Engineer: An arginine in a loop, next to an aspartate and another arginine, marks this site on a YbaB/EbfC DNA-binding family protein from Promicromonosporaceae.

The target sequence is MGDRRIGPHEADRDGSPTEVRSSGPDEVPSGARWDDDGGYEPDDSDTASDSDTPTTGGLFLRGILDSALPHELGTDDEPERYMVAAVFSRQVASEERALIEGAAARSTLAAHGYPGLGLKVADRRLEISGTNLAMLAAGLATAIAALLRDVEQQVATDREHRDDRRAQWSAAEAERAARVKAEADRVRFE

The starting minibinder is SLDTERDRRTFDLGVYITERLIRNGEYDAAQRVAYALLDRFGDSAEAVRIVMELLAIIYARKHA

The predicted pose of the binder on its target:
């Protein structure tokens, strides 16, 4: 009754605009290198750390869950097409999931001779519908592996561009704060 | 990797915990432990084979 499955991790950080503060630079902590605000140096590292550590590695499929295959395989009632579930090397980021489940991925597979497939990310599984084991063995598994590499590369590129914009904004903010501090430091109460 | 005695003991404990959680019907918890084993020991073909078998059992029980 009422199975409960682990919801997807929506914890990916997209560089939200809420990072902008209304209080302006607290000159002492901000002048103390603005490390917390993603100042000029450590924020590139912080943004890169949104990527998984080496222990999680790249995005690929470990293998098929045989328990998810139709029981009829190998019998007279074997279906021609069915769903095959495979386990990812790690959890899938929301940007990766969107690309995997999007129309471009399906179009890429159709262009390689595999139209009519469905791809869904469920938990840490890729659910490939409209296929069969023979199709996967004959070339589809290789095509999916290539697709996943392209998805990973595209997300990494997109994140790098976002991080560059954030770094430029933070550097500009630090420059403004330094200018204000210099003006303030020139004020004399005499 | 399962190269050290410490890592092998850690992996064996994780498998034991996963199997106990499966026996107790705690499938979401079992899955979380199995995924953590995949994360930590995914460079070992032996470890991956064992954990994939556990994940197949968990899937079968959750979807029975």
């Amino acid at each position: 009754m009422g199975d409960r499955r682990i919801g997807p991790h929506e914890a990916d950080r997209d560089g939200s605009p809420t990072e902008v503060r209304s209080s302006g630079p607290d000159e002492v902590p901000s002048g103390a290198r603005w490390d917390d605000d993603g100042g000029y140096e450590p924020d590139d590292s912080d943004t890169a750390s949104d990527s998984d550590t080496p222990t999680t590695g790249g995005l690929f499929l470990r293998g098929i869950l045989d328990s998810a295959l139709p029981h009829e395989l190998g019998t007279d009632d074997e279906p021609e097409r069915y769903m095959v579930a495979a386990v990812f090397s790690r959890q899938v980021a929301s940007e990766e999931r969107a690309l995997i489940e999007g129309a471009a991925a399906r179009s890429t597979l159709a262009a390689h001779g595999y139209p009519g497939l469905g791809l869904k990310v469920a938990d840490r599984r890729l659910e490939i519908s409209g296929t069969n084991l023979a199709m996967l063995a004959a070339g589809l598994a290789t095509a999916i592996a290539a697709l996943l590499r392209d998805v990973e590369q595209q997300v990494a590129t997109d994140r790098e561009h976002r991080d560059d914009r954030r770094a430029q904004w933070s550097a500009a903010e630090a420059e403004r704060a330094a200018r204000v501090k210099a003006e303030a430091d020139r004020v004399r109460f005499e | 990797s399962l190269d050290t005695e410490r890592d092998r003991r850690t992996f064996d404990l994780g498998v034991y915990i996963t199997e106990r959680l499966i026996r107790n019907g705690e499938y979401d918890a079992a899955q979380r432990v199995a995924y953590a084993l995949l994360d930590r020991f995914g460079d070992s073909a032996e470890a991956v084979r064992i954990v994939m078998e556990l994940l197949a059992i968990i899937y079968a029980r959750k979807h029975a």

How do they meet?

Analyst: All structures and changes in binding here are computed, not measured. That arginine is the target's R124, contacted by Y35, L38 and D39 on the binder's second helix. The binder's third helix lies across target V87 and the stretch from R62 to A68.

Engineer: The first trial is D39->Y/Y59->M. What happens?

Analyst: It brings a large predicted loss. Binder D39 forms a salt bridge with target R124, while Y59 rests against target L65, A68 and R125. The mutations remove a charge and an aromatic ring, but the variant has no reliable pose to show which matters more.

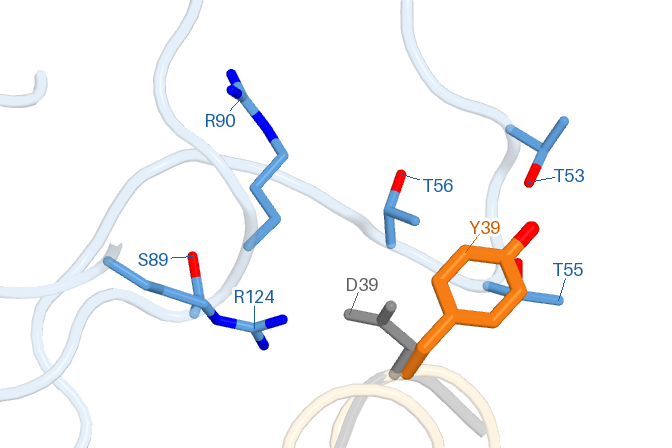
D39->Y overlaid on the earlier pose near target R124, S89 and R90, with the old side chain gray, the new one orange and target residues blue. Dashes in these pictures mark polar contacts in a single prediction; only those that persist from model to model count as bonds in the text.

Engineer: What about G42->D/A60->D?

Analyst: Predicted binding is about level, so neither is kept. Binder G42's backbone hydrogen bond to target R62 becomes a salt bridge from D42, but the pose moves and binder V48 leaves R62, which may offset it. Position 60 only grazes target S67 either way.

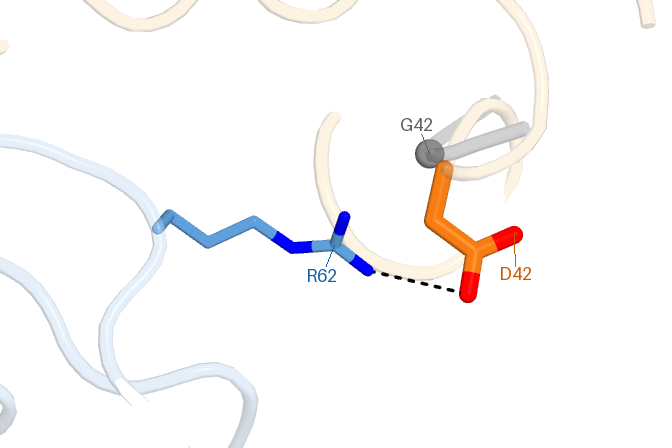
G42->D beside target R62.

Engineer: And Y35->R/L38->I?

Analyst: This is expected to be a much weaker binder. Binder Y35 lies against target D123 and R124, hydrogen bonding to D123, and L38 touches target R62 and R124. Another arginine could be repelled here, though without a trustworthy pose that is only an inference.

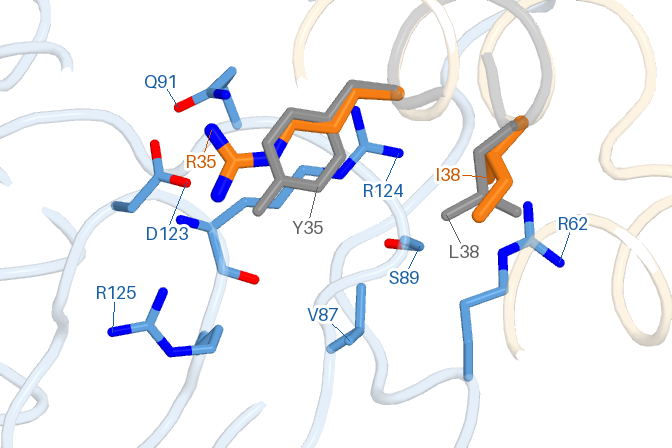
Y35->R/L38->I on the earlier pose, near target R62, D123, R124 and R125.

Engineer: How does D39->F/L55->F fare?

Analyst: The predicted loss is large. Phenylalanine cannot replace D39's salt bridge to target R124, and may be too bulky where binder L55 meets target V87. No dependable pose emerges to settle it.

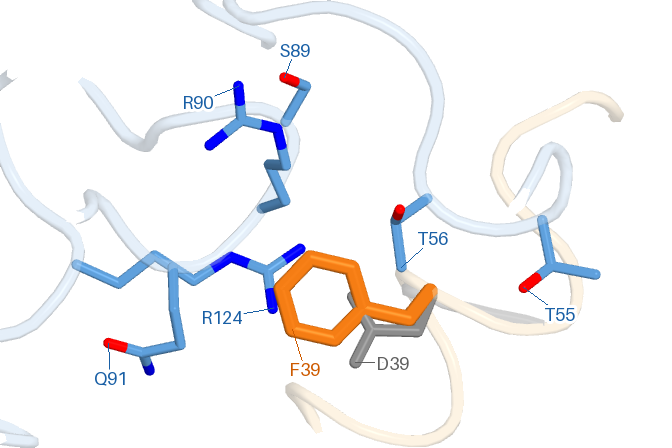
D39->F on the earlier pose, near target S89, R90 and R124.

Engineer: What does Q31->E/Y59->W do?

Analyst: It gives a predicted gain and becomes the best design so far. Binder position 31 trades a hydrogen bond to target D123 for a salt bridge with target R125, though D123's like charge stays close. The broader ring of W59 keeps target L65, A68 and R125 and adds S67. Either could help, and the pair wins even as the pose shifts and binder Y35 loses D123.

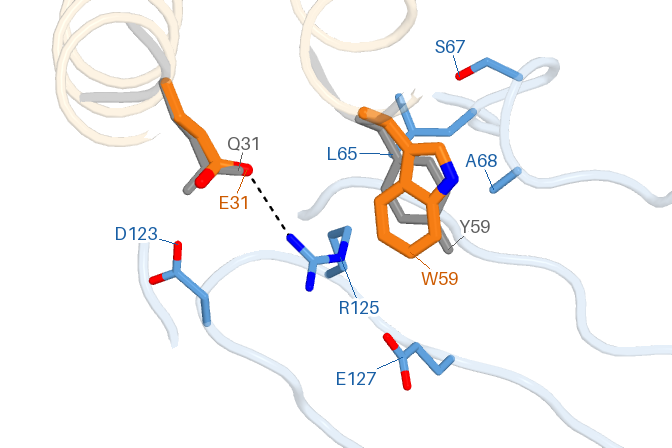
Q31->E/Y59->W among target L65, S67, A68, D123 and R125.

Engineer: From that design, L37->F/L38->I?

Analyst: A weaker binder is expected. Binder position 37 loses its packing on target W34, and position 38 moves from target R124 to R62. Isoleucine branches close to the backbone and may fit less well than leucine, but the mutations are not separated.

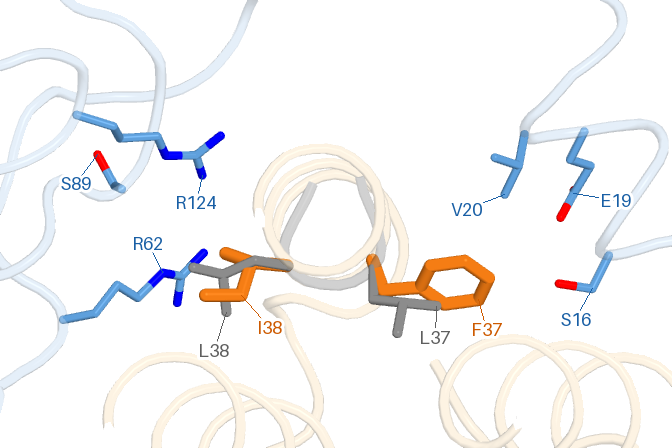
L37->F/L38->I with target V20, R62 and R124.

Engineer: And D12->N/W59->Y?

Analyst: There is little predicted change, and the best design so far stays. Binder position 12 has no lasting target contact either way. Y59 holds target L65, A68 and R125 but drops S67, while binder T10 and R40 pick up target Y40. Either ring seems workable, although those new contacts could mask a cost.

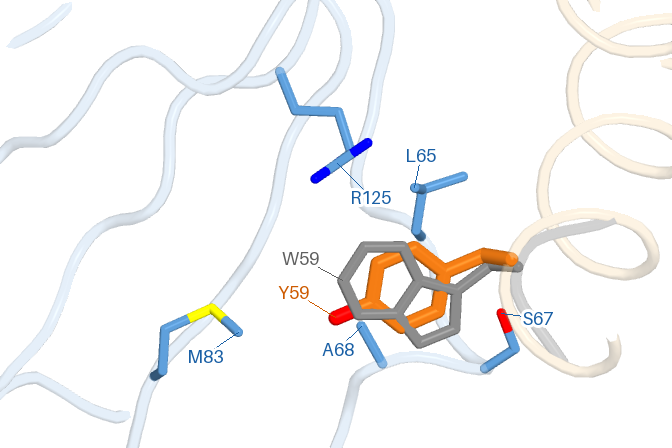
W59->Y near target L65, S67, A68 and R125.

Engineer: What comes of L38->H/A56->E?

Analyst: A large predicted loss. Binder H38 adds hydrogen bonds to target R62 and R124. E56 keeps alanine's backbone bond to target S67 and adds bonds to S67 and the backbone of D66, but brings its negative charge close to D66. That repulsion, or the cost of burying polar groups, may outweigh the extra bonds.

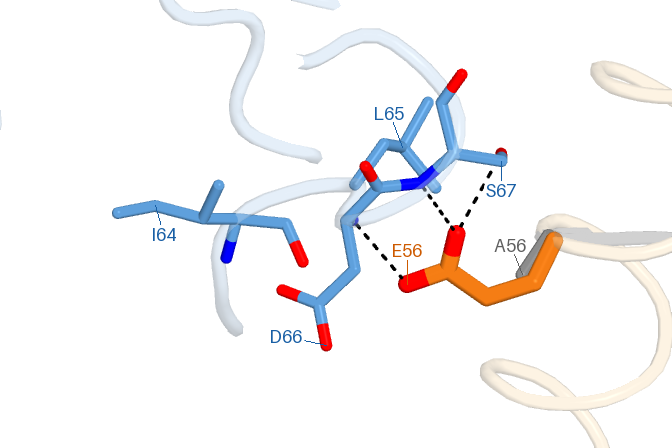
A56->E beside target L65, D66 and S67.

Engineer: How about L13->F/L55->M?

Analyst: It is expected to be a far weaker binder. Binder F13 just brushes target W34, where leucine had no stable contact, and M55 still meets target V87. Binder Y35 even regains target D123 as the pose moves, so the contacts do not explain the loss.

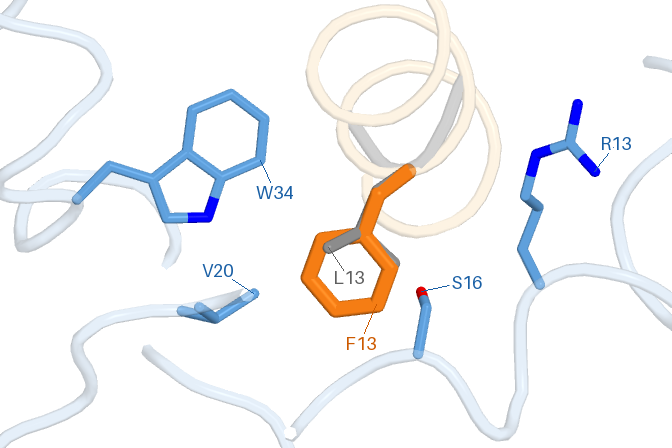
L13->F near target V20 and W34.

Engineer: What happens with Y16->I/E31->Q?

Analyst: The result is a predicted loss. Binder position 16 gives up a faint touch on target G24. Q31 loses the salt bridge and only skims target D123 and R125, although binder Y35 recovers its hydrogen bond to D123. This suggests the charge at 31 is useful, without isolating it.

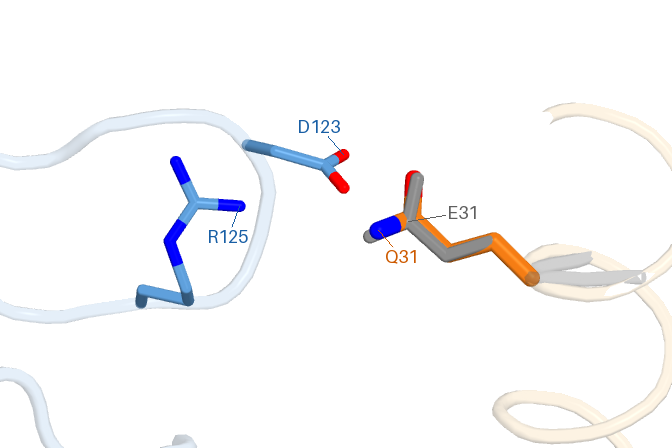
E31->Q beside target D123 and R125.

Engineer: And D12->H/R40->L?

Analyst: Here the predicted loss is large. Binder position 12 still makes no persistent contact, while L40 loses arginine's packing on target W34. Arginine can lie well against an aromatic ring, but this peripheral contact may not account for so much.

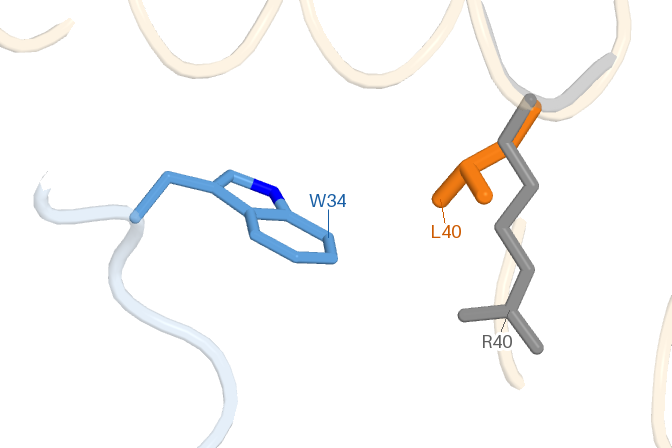
R40->L near target W34.

Engineer: What does R20->K/L55->F give?

Analyst: A much weaker binder is expected. Binder K20 finds a new salt bridge with target E78, but F55 comes away from target V87. In the altered pose, binder E31 loses target R125 and binder L38 loses target R124. The larger ring may be disturbing the central fit.

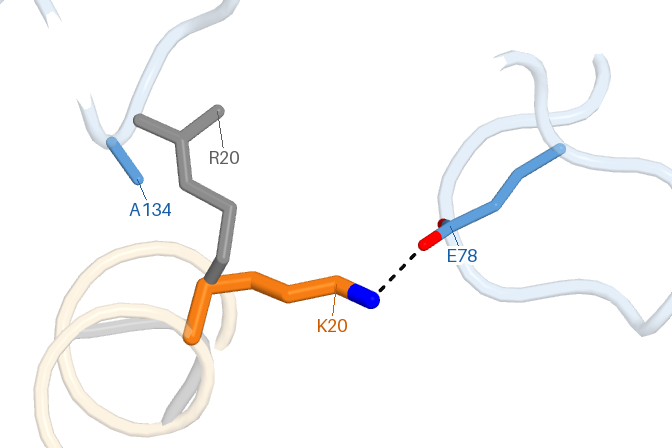
R20->K with target E78 and A134.

Engineer: How does L13->V/A56->N do?

Analyst: It is expected to be a stronger binder, and takes over as the best design so far. Binder position 13 has no steady target contact before or after. N56 retains the backbone bond to target S67, packs against target L65 and S67, and hydrogen bonds to both side chains and backbone at D66 and S67. A neutral amide can do this without the repulsion glutamate faces, which plausibly explains the gain, though V13 may contribute.

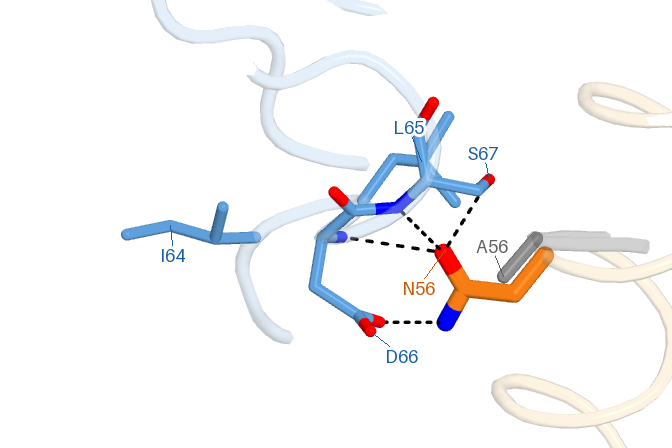
A56->N beside target L65, D66 and S67.

Engineer: On that design, D39->E/L55->F?

Analyst: The pair produces a large predicted loss. Binder E39 keeps its charge but leaves target R124 for R90 and the backbone of Q91, and binder Y35 loses its backbone bond to R124. F55 still touches target V87. Side-chain length may matter at 39, but F55 also appears in other large predicted losses.

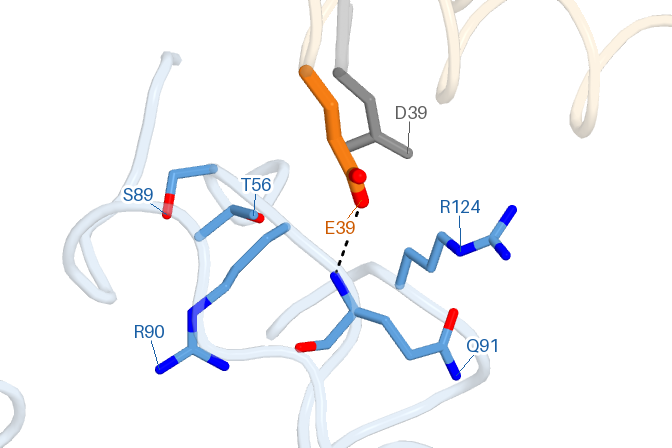
D39->E among target R90, Q91 and R124.

Engineer: What about N56->W/W59->L?

Analyst: That is expected to be a far weaker binder. Tryptophan cannot reproduce binder N56's bonds to target D66 and S67, and leucine offers less surface than W59 to target S67, A68 and R125. These are chemical inferences, since the variant's placement is uncertain.

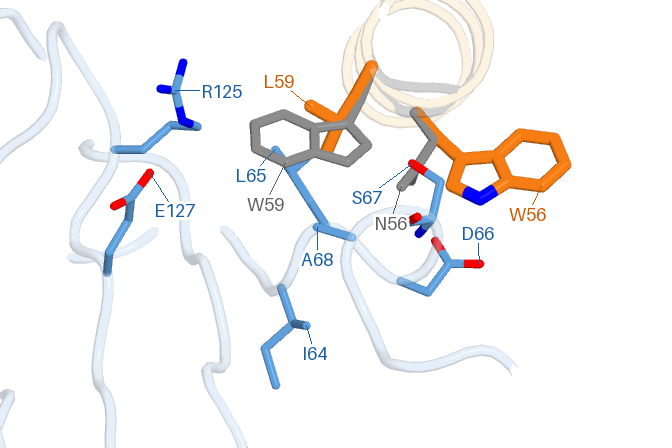
N56->W/W59->L on the earlier pose, near target D66, S67, A68 and R125.

Engineer: And G42->W/W59->Q?

Analyst: The prediction is a large loss. Binder W42 preserves the backbone bond to target R62 and adds packing on target T56. Q59 still touches target S67 and A68, but hydrogen bonds to R125 instead of laying a ring against it. Losing that ring may be costly, as may replacing a flexible loop glycine.

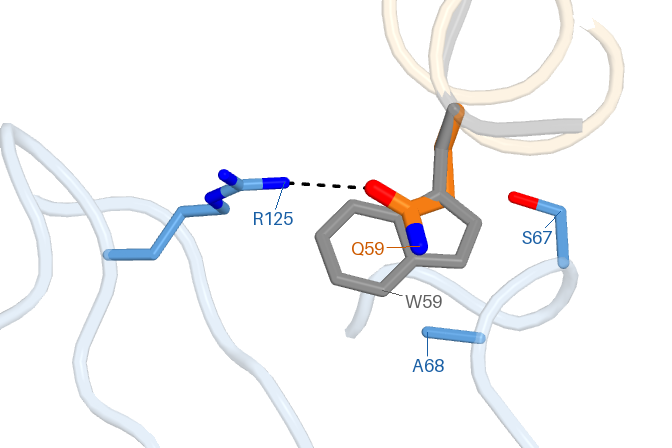
W59->Q near target S67, A68 and R125.

Engineer: Which design comes out best overall?

Analyst: The one carrying L13->V/Q31->E/A56->N/Y59->W. It is expected to be a much stronger binder than the start, and its interface is confidently modelled.

Its sequence is SLDTERDRRTFDVGVYITERLIRNGEYDAAERVAYALLDRFGDSAEAVRIVMELLNIIWARKHA

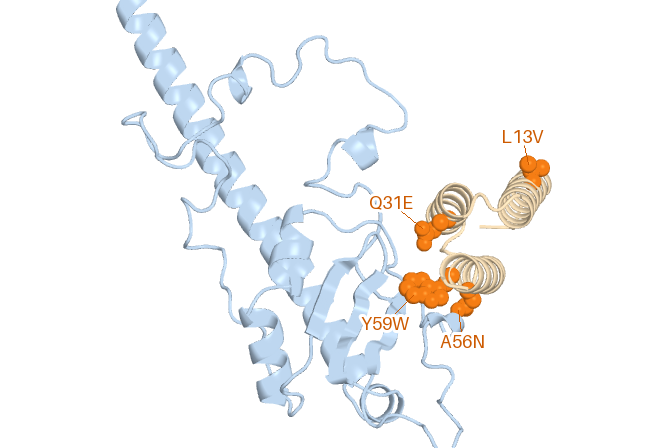
The final complex, with the target pale blue, the binder pale orange and the side chains that differ from the start as orange spheres.

Engineer: So what does this target want from a binder?

Analyst: The predictions favor acids facing its arginines, with binder D39 at target R124 and E31 at R125, while binder R32 pairs with target D123. They favor Y35 and L38 against target R124, V48 and G42's backbone at target R62, and M52 and L55 over target V87. Binder position 56 appears to suit a small, neutral amide beside target D66 and S67, and position 59 an aromatic ring against target A68 and R125.

With the caution that every mutation comes paired with another, the predictions argue against replacing binder D39, L38 or L55, putting an acid or a bulky ring at 56, or giving up the ring at 59.